Q: Which surface of the target, the Stress responsive A/B Barrel Domain from Bacteroidia, does this nanobody cover?

Target: MIKHVVLFKFKKELEESARTKKLSELKQALDDLKNHIPELISIETGINANPQESYDLSLISEFKGWDELKAYVVHPEHQKVAVIIRKMLDERACVDYEV

Starting binder: EVQLLESGGGEVQPGGSLRLSCAASGFTFSTFYMSWYRQAPGKQREWVSTITTKGLISYAESVKGRFTISRDNAKNTLYLQMSSLRAEDTAVYYCAAVDIEKFDLSDDFKPLEYYWGQGTLVTVKP

Here is the predicted structure of the unmutated complex.
């Protein structure tokens, strides 16, 4: 089993309401990937609620193995979300560990 | 050099079947993820199905239960068996390949480099 843990810090948005809406839409898009990607065992996204922290969104996902993680990342449904993230992204951190 | 050549397109009645093929050359077919995409007139190219190097298969919701993707690594050929065809399946169908050896998990948001065929037209008569 592989845990894929990603933190996203997005580029500065002009207004807080627009930022909140975009984060909510992105969370829904990521959570919906489980419905389209059979290699994805579980997925949970979280929007940062601590105003003292600078990262905006967490992604915690689980795969049977490294091949399944790779298949998930290249999957066209994931790539649709990845295009959106890429346009918004400032910093990304990732930890992949075996369980 | 990478070459992908689709064939098997044509005209078919609603409810009919077609089998598309994609002949591949210029690369090690067995190490690539293979996909079918389609583009209907006036619409964006959309994903149809993917088969991985390990044989994991996924489908777009619109084609589940009607289309079957397969690959024959000995013949360097990708297939799409289409059945229960509908008017909305009318499109140019494209074979696509992704070099999995170039994929780096540490940068999973880097744009993937796809190789594309020229496409084959499938027309489902009204």
């Amino acid at each position: 089993m592989i845990k894929h843990v990603v933190l996203f810090k997005f580029k500065k948005e002009l207004e807080e309401s627009a930022r909140t809406k975009k984060l909510s839409e992105l969370k829904q898009a990521l959570d919906d990937l489980k419905n389209h990607i059979p290699e994805l065992i579980s997925i949970e996204t979280g929007i940062n609620a601590n105003p003292q922290e600078s990262y905006d969104l967490s992604l915690i996902s689980e795969f049977k193995g490294w091949d399944e993680l790779k298949a998930y990342v290249v999957h066209p449904e994931h790539q649709k979300v990845a295009v959106i993230i890429r346009k918004m992204l400032d910093e990304r951190a990732c930890v992949d560990y075996e369980v | 050099e990478v070459q992908l050549l689709e064939s098997g397109g044509g005209e078919v009645q609603p409810g009919g079947s077609l089998r598309l093929s994609c002949a591949a050359s210029g690369f090690t077919f067995s190490t690539f993820y293979m996909s079918w995409y389609r583009q209907a007139p006036g619409k964006q190219r959309e994903w149809v199905s993917t088969i991985t190097t390990k044989g994991l298969i996924s489908y777009a919701e619109s084609v589940k239960g009607r289309f079957t993707i397969s690959r024959d690594n000995a013949k360097n050929t990708l297939y799409l068996q289409m059945s229960s065809l509908r008017a909305e399946d009318t499109a140019v169908y494209y074979c696509a390949a992704v070099d999995i050896e170039k994929f780096d998990l540490s940068d999973d948001f880097k744009p993937l480099e796809y190789y594309w065929g020229q496409g084959t037209l499938v027309t489902v008569k009204p």

A: It covers a mostly helical face, plus neighboring loops and strands. All structures and outcomes here are computed predictions, with no laboratory measurement behind them.

Q: Suppose the binder takes Y33F and L56D. Y33 in CDR1 rests on target A71 and V74, and L56 in CDR2 on target E39. What happens to binding?

A: Predicted binding stays about the same. F33 keeps both contacts, while D56 puts a negative charge near target E39 and E68, and binder Y37 reaches target P76. The contacts do not explain why the like charges are tolerated. The parent sequence, meaning the best design so far, is unchanged.

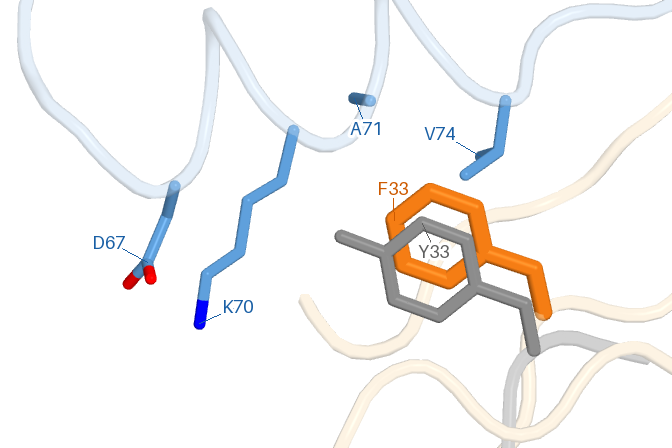
Y33F is shown near target K70, A71 and V74, with the old side chain gray, the new one orange and target residues blue. Only one of the repeated predictions is pictured each time, with dashes for its possible hydrogen bonds; the discussion ignores those that don't recur across predictions.

Q: P111 in CDR3 lies against target R86. Is the P111E variant worse at binding than the parent sequence?

A: No, it is predicted to be roughly equivalent, so proline stays. E111 only grazes R86, which may be why the opposite charges bring no benefit.

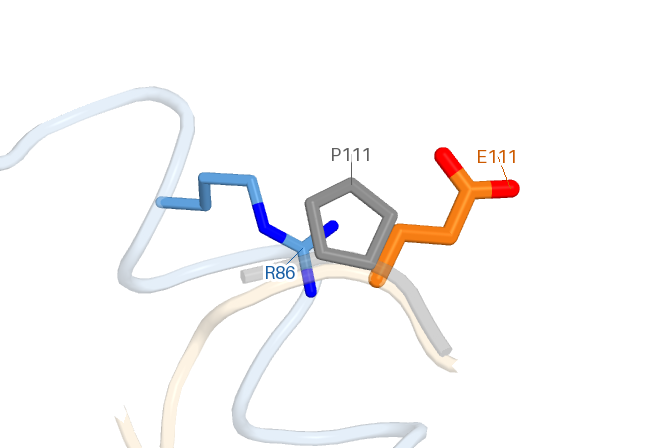
P111E is shown beside target R86.

Q: How do L56I and F109L look? L56 touches target E39, while F109 in CDR3 meets target F8, A82, I85 and R92, with a backbone hydrogen bond to R86.

A: Very promising: modelled binding improves greatly, and both mutations enter the parent sequence. I56 touches target P38 as well as E39. L109 gives up F8, keeps the other contacts and also leans on R86. Both sites stay hydrophobic, suggesting a better fit of shape, but neither mutation can be credited alone.

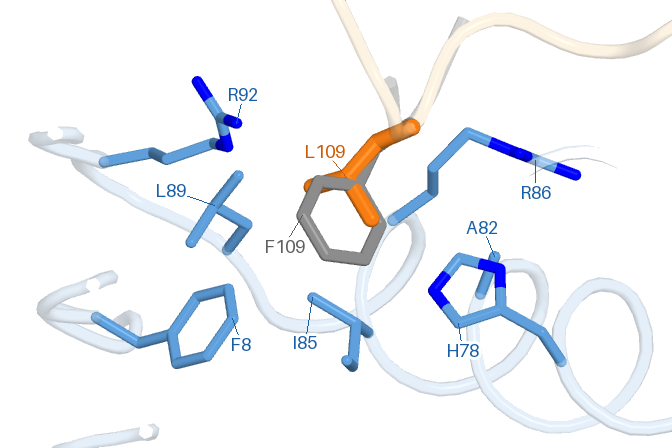
F109L is shown among target F8, A82, I85, R86 and R92.

Q: Would you expect S58N and I100M to help? S58 in CDR2 touches target P38 and hydrogen-bonds to H75; I100 in CDR3 rests on target K70 and V74.

A: Yes, they are predicted to help, and both carry forward. N58 hydrogen-bonds to target E39 and lies against H75, while M100 keeps V74. Binder I56 gains target D67 and E68, though binder K54 loses its salt bridge to D67. The longer amide may suit this polar patch, but the gain belongs to the pair.

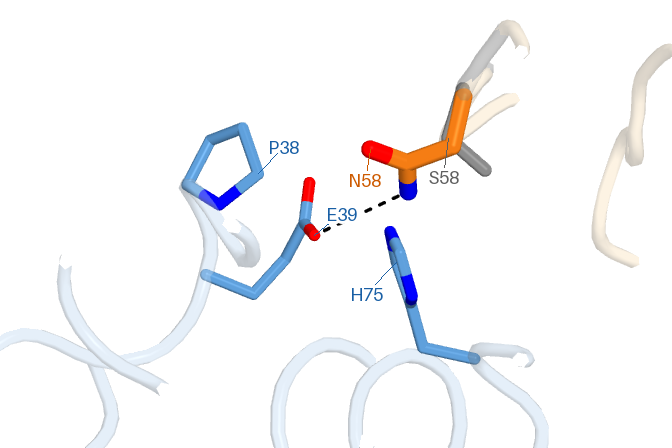
S58N is shown near target P38, E39 and H75, with the old binder laid onto the new pose.

Q: What happens with I56L and M100I? I56 now touches target E39, D67, E68 and A71, and M100 touches target V74.

A: Predicted binding drops sharply, so neither is kept. L56 reaches only E39, and I100 merely brushes target K70 and V74. Side-chain branching and reach probably matter, although the two effects cannot be separated.

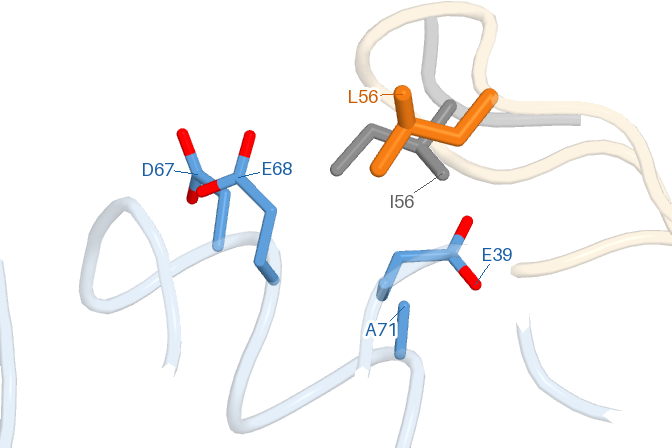
I56L is shown with target E39, D67, E68 and A71.

Q: Is a variant with I56Y and N58F worse? It replaces that same isoleucine and the asparagine bonded to target E39.

A: Yes, it is far worse in the prediction and is set aside. Y56 touches E39 and hydrogen-bonds to target E68, but loses D67 and A71. F58 meets target E39, A71 and H75 without the old hydrogen bond. Two aromatic rings may be too bulky here.

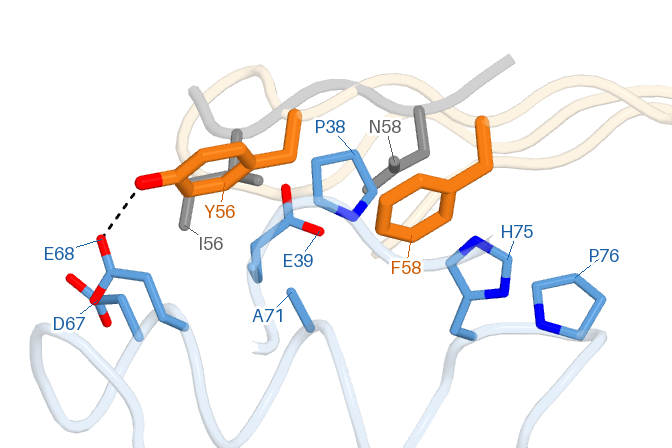
I56Y and N58F are shown near target E39, E68, A71 and H75.

Q: L112 in CDR3 sits against target V74 and Q79. How does L112Q look?

A: Poor: computed binding deteriorates greatly, and leucine stays. Q112 touches the same residues, and binder Y114 even gains a hydrogen bond to Q79. A polar amide is probably a poor substitute for leucine against the hydrophobic V74.

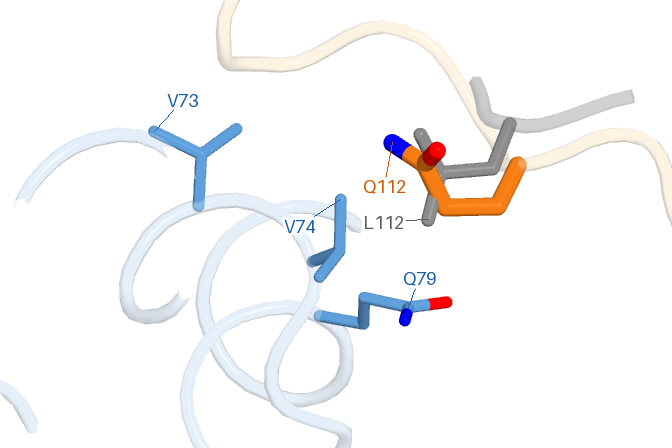
L112Q is shown with target V73, V74 and Q79.

Q: Should F103Y and K110A, both in CDR3, help engagement? F103 rests on target V73, and K110 only skims target R86.

A: No, predicted engagement seems unaffected, and the parent sequence stands. Y103 has no stable contact, and A110 grazes target Q79 and R86. New contacts elsewhere, including a salt bridge from binder E101 to target K70, may compensate.

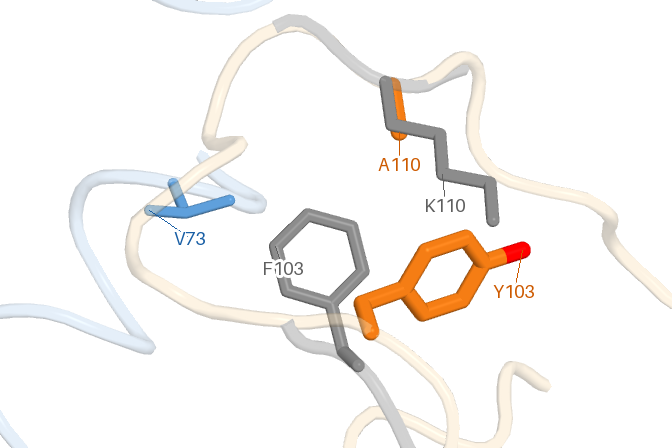
F103Y and K110A are shown with target V73.

Q: Suppose L109T and L112D come together. L109 touches target A82, I85 and R92 and bonds to R86 through its backbone; L112 covers target V74 and Q79. What happens?

A: Predicted binding falls steeply, and both leucines stay. The binder cannot be placed reliably, so there are no new contacts to read. Making two hydrophobic side chains polar plausibly undermines CDR3's hold on the helices.

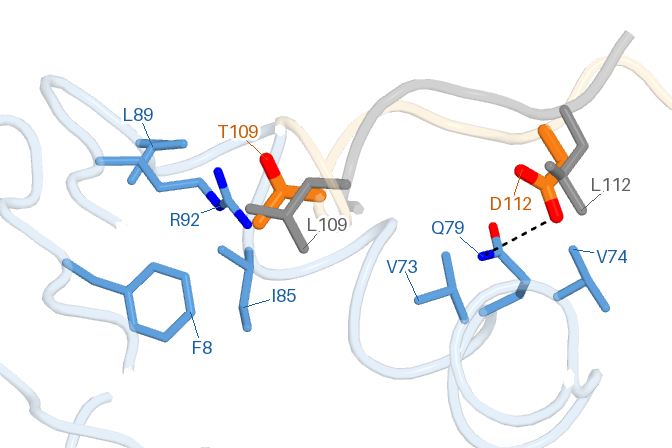
L109T and L112D are shown with target V74, Q79, I85 and R92.

Q: Is the variant with D108I and L109F worse? Besides that leucine, it replaces CDR3's D108, which touches target V73, hydrogen-bonds to H4 and forms a salt bridge with R92.

A: No, it is modelled as about equivalent, and is not adopted. I108 lies against H4 and V73 without the polar bonds, while F109 adds target F8 and H78. Extra nonpolar contact may offset the lost bonds.

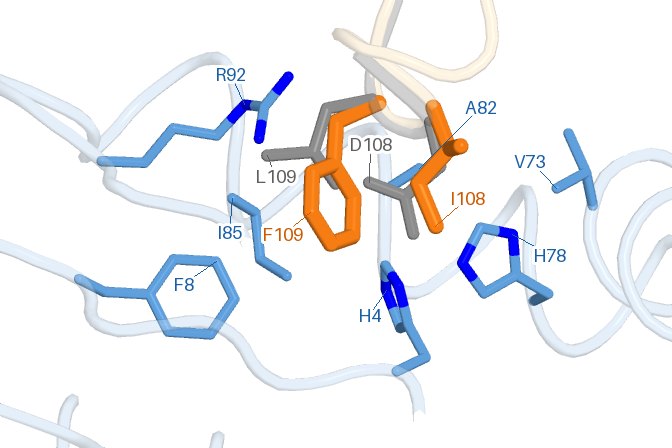
D108I and L109F are shown among target H4, F8, V73, H78 and R92.

Q: How do I56Y and P111E look? I56 lies on target E39, D67, E68 and A71, and P111 on target R86.

A: Poor, with predicted binding much weaker, so neither is retained. No dependable binding geometry emerges. P111E alone is neutral in the starting binder, which casts suspicion on the bulky tyrosine without isolating it.

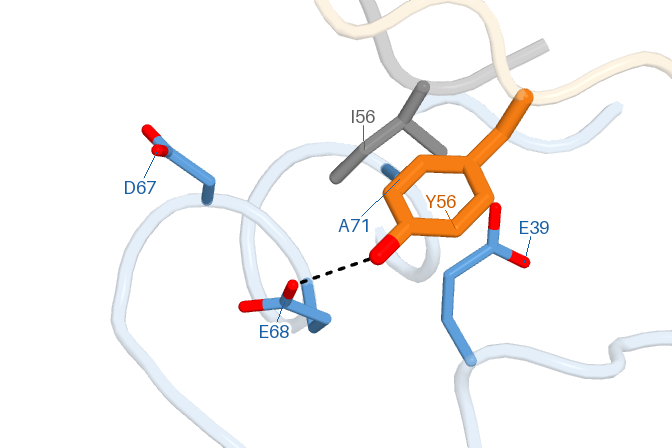
I56Y is shown with target E39, D67, E68 and A71.

Q: V98 in CDR3 has no consistent contact with the target. Would you expect V98L to help?

A: Yes, it is expected to help, and it joins the parent sequence. L98 reaches target V74, which binder M100 releases, and binder F103 gains target K70 and V74. The extra carbon probably lets the side chain fill space beside that valine.

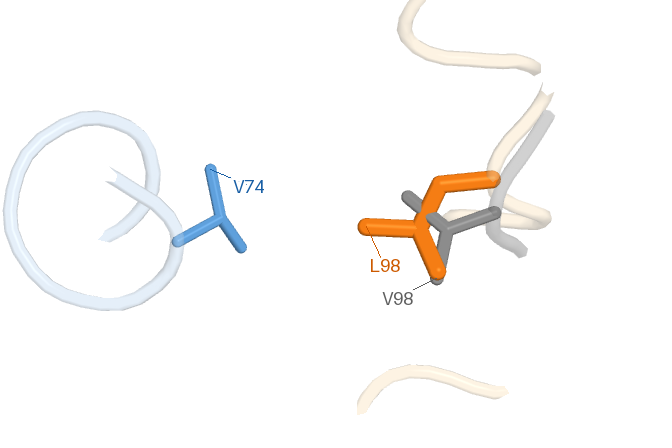
V98L is shown beside target V74.

Q: F103 now spans target K70, V73 and V74. What does F103V do to binding?

A: Modelled binding decreases greatly, so phenylalanine stays. V103 keeps K70 and V74 but misses V73, and binder Y33 and W47 lose target K70 and H75, respectively. Valine seems too small to replace the ring, despite new salt bridges from binder K54 to target D67 and E68.

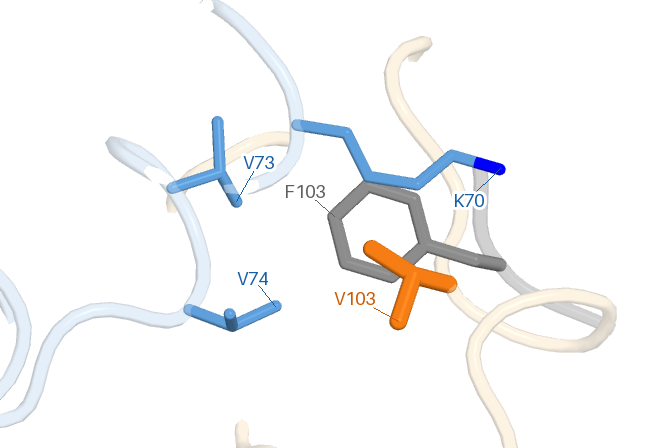
F103V is shown with target K70, V73 and V74.

Q: L98 touches target V74. Is the L98F variant worse than the parent sequence?

A: Yes, it is predicted to be worse and is dropped. F98 still touches V74, but binder F103 loses target K70 and V74, and binder L105 shifts from target L69 to V73. Valine may be too short here, and phenylalanine large enough to disturb the loop.

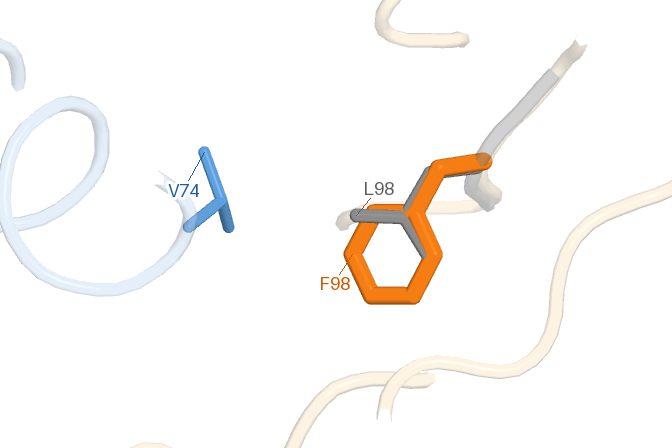
L98F is shown beside target V74.

Q: How about Y33Q with L105V? Y33 meets target K70 and V74, and L105 in CDR3 meets target W66, L69 and K70.

A: Poor: expected binding deteriorates sharply, and neither is kept. Q33 retains only V74, and V105 no longer reaches W66. Reduced hydrophobic coverage at either site could be responsible.

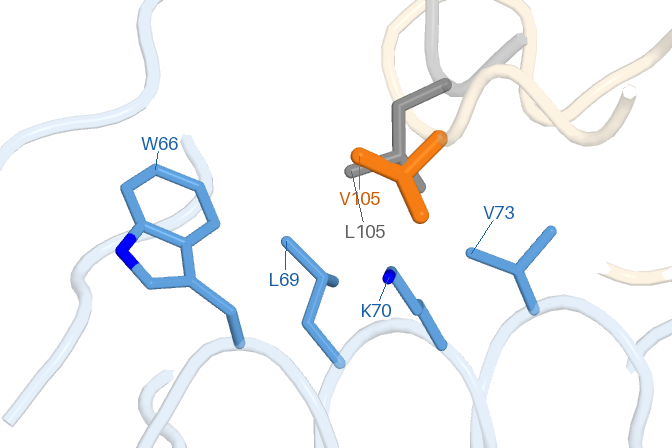
L105V is shown among target W66, L69, K70 and V73.

Q: Would T52A and M100Q help? T52 in CDR2 just brushes target A71, and M100 now rests on target K70.

A: No, they are predicted to hinder engagement severely, so the parent sequence stands. A52 has no lasting contact, Q100 only grazes K70, and binder Y33 loses K70 too. Methionine may suit the lysine's hydrocarbon stem better, though losing threonine could also matter.

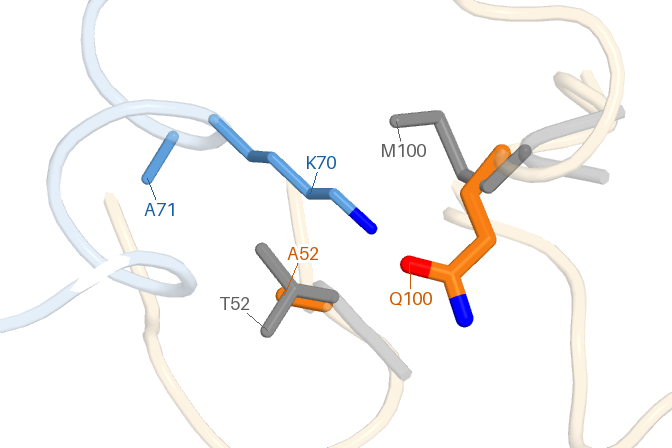
T52A and M100Q are shown with target K70 and A71.

Q: Suppose N58I comes with Y114K. N58 bonds to target E39 and touches H75, while Y114 in CDR3 skims target V74. What happens?

A: Computed binding decreases greatly, and neither carries forward. I58 keeps H75 but loses the hydrogen bond, K114 makes no stable contact, and binder Y33 and L105 lose target K70. The missing bond is a plausible cause, but so is replacing the tyrosine with a charged residue.

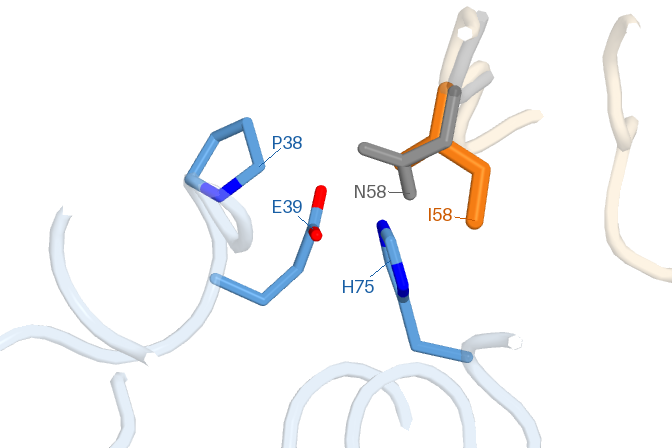
N58I is shown near target P38, E39 and H75.

Q: Which design is best overall?

A: The one carrying L56I, S58N, V98L, I100M and F109L. It is predicted to bind far better than the start, with a confidently modelled interface.

Final binder: EVQLLESGGGEVQPGGSLRLSCAASGFTFSTFYMSWYRQAPGKQREWVSTITTKGIINYAESVKGRFTISRDNAKNTLYLQMSSLRAEDTAVYYCAALDMEKFDLSDDLKPLEYYWGQGTLVTVKP

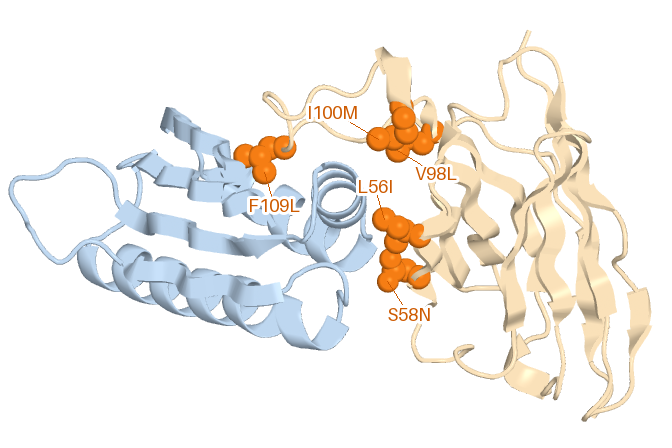
The final complex is shown with the target pale blue, the binder pale orange and side chains that differ from the start as orange spheres.

Q: What does this target want from a binder?

A: The predictions favor well-sized hydrophobic side chains around target V73 and V74. Single mutations give the clearest evidence: binder position 98 prefers leucine to valine or phenylalanine, 103 prefers an aromatic ring to valine, and 112 prefers leucine to glutamine.

Paired mutations suggest, less firmly, binder I56 against target E39, D67, E68 and A71, binder N58 hydrogen-bonded to E39, and binder Y33, M100 and L105 around target K70. Binder position 109 appears to accept leucine or phenylalanine against target A82 and I85.

The predictions argue against tyrosine at 56, hydrophobic replacements for N58, and polar substitutes for CDR3's contacting leucines. An added salt bridge or hydrogen bond does not appear to make up for a poor hydrophobic fit.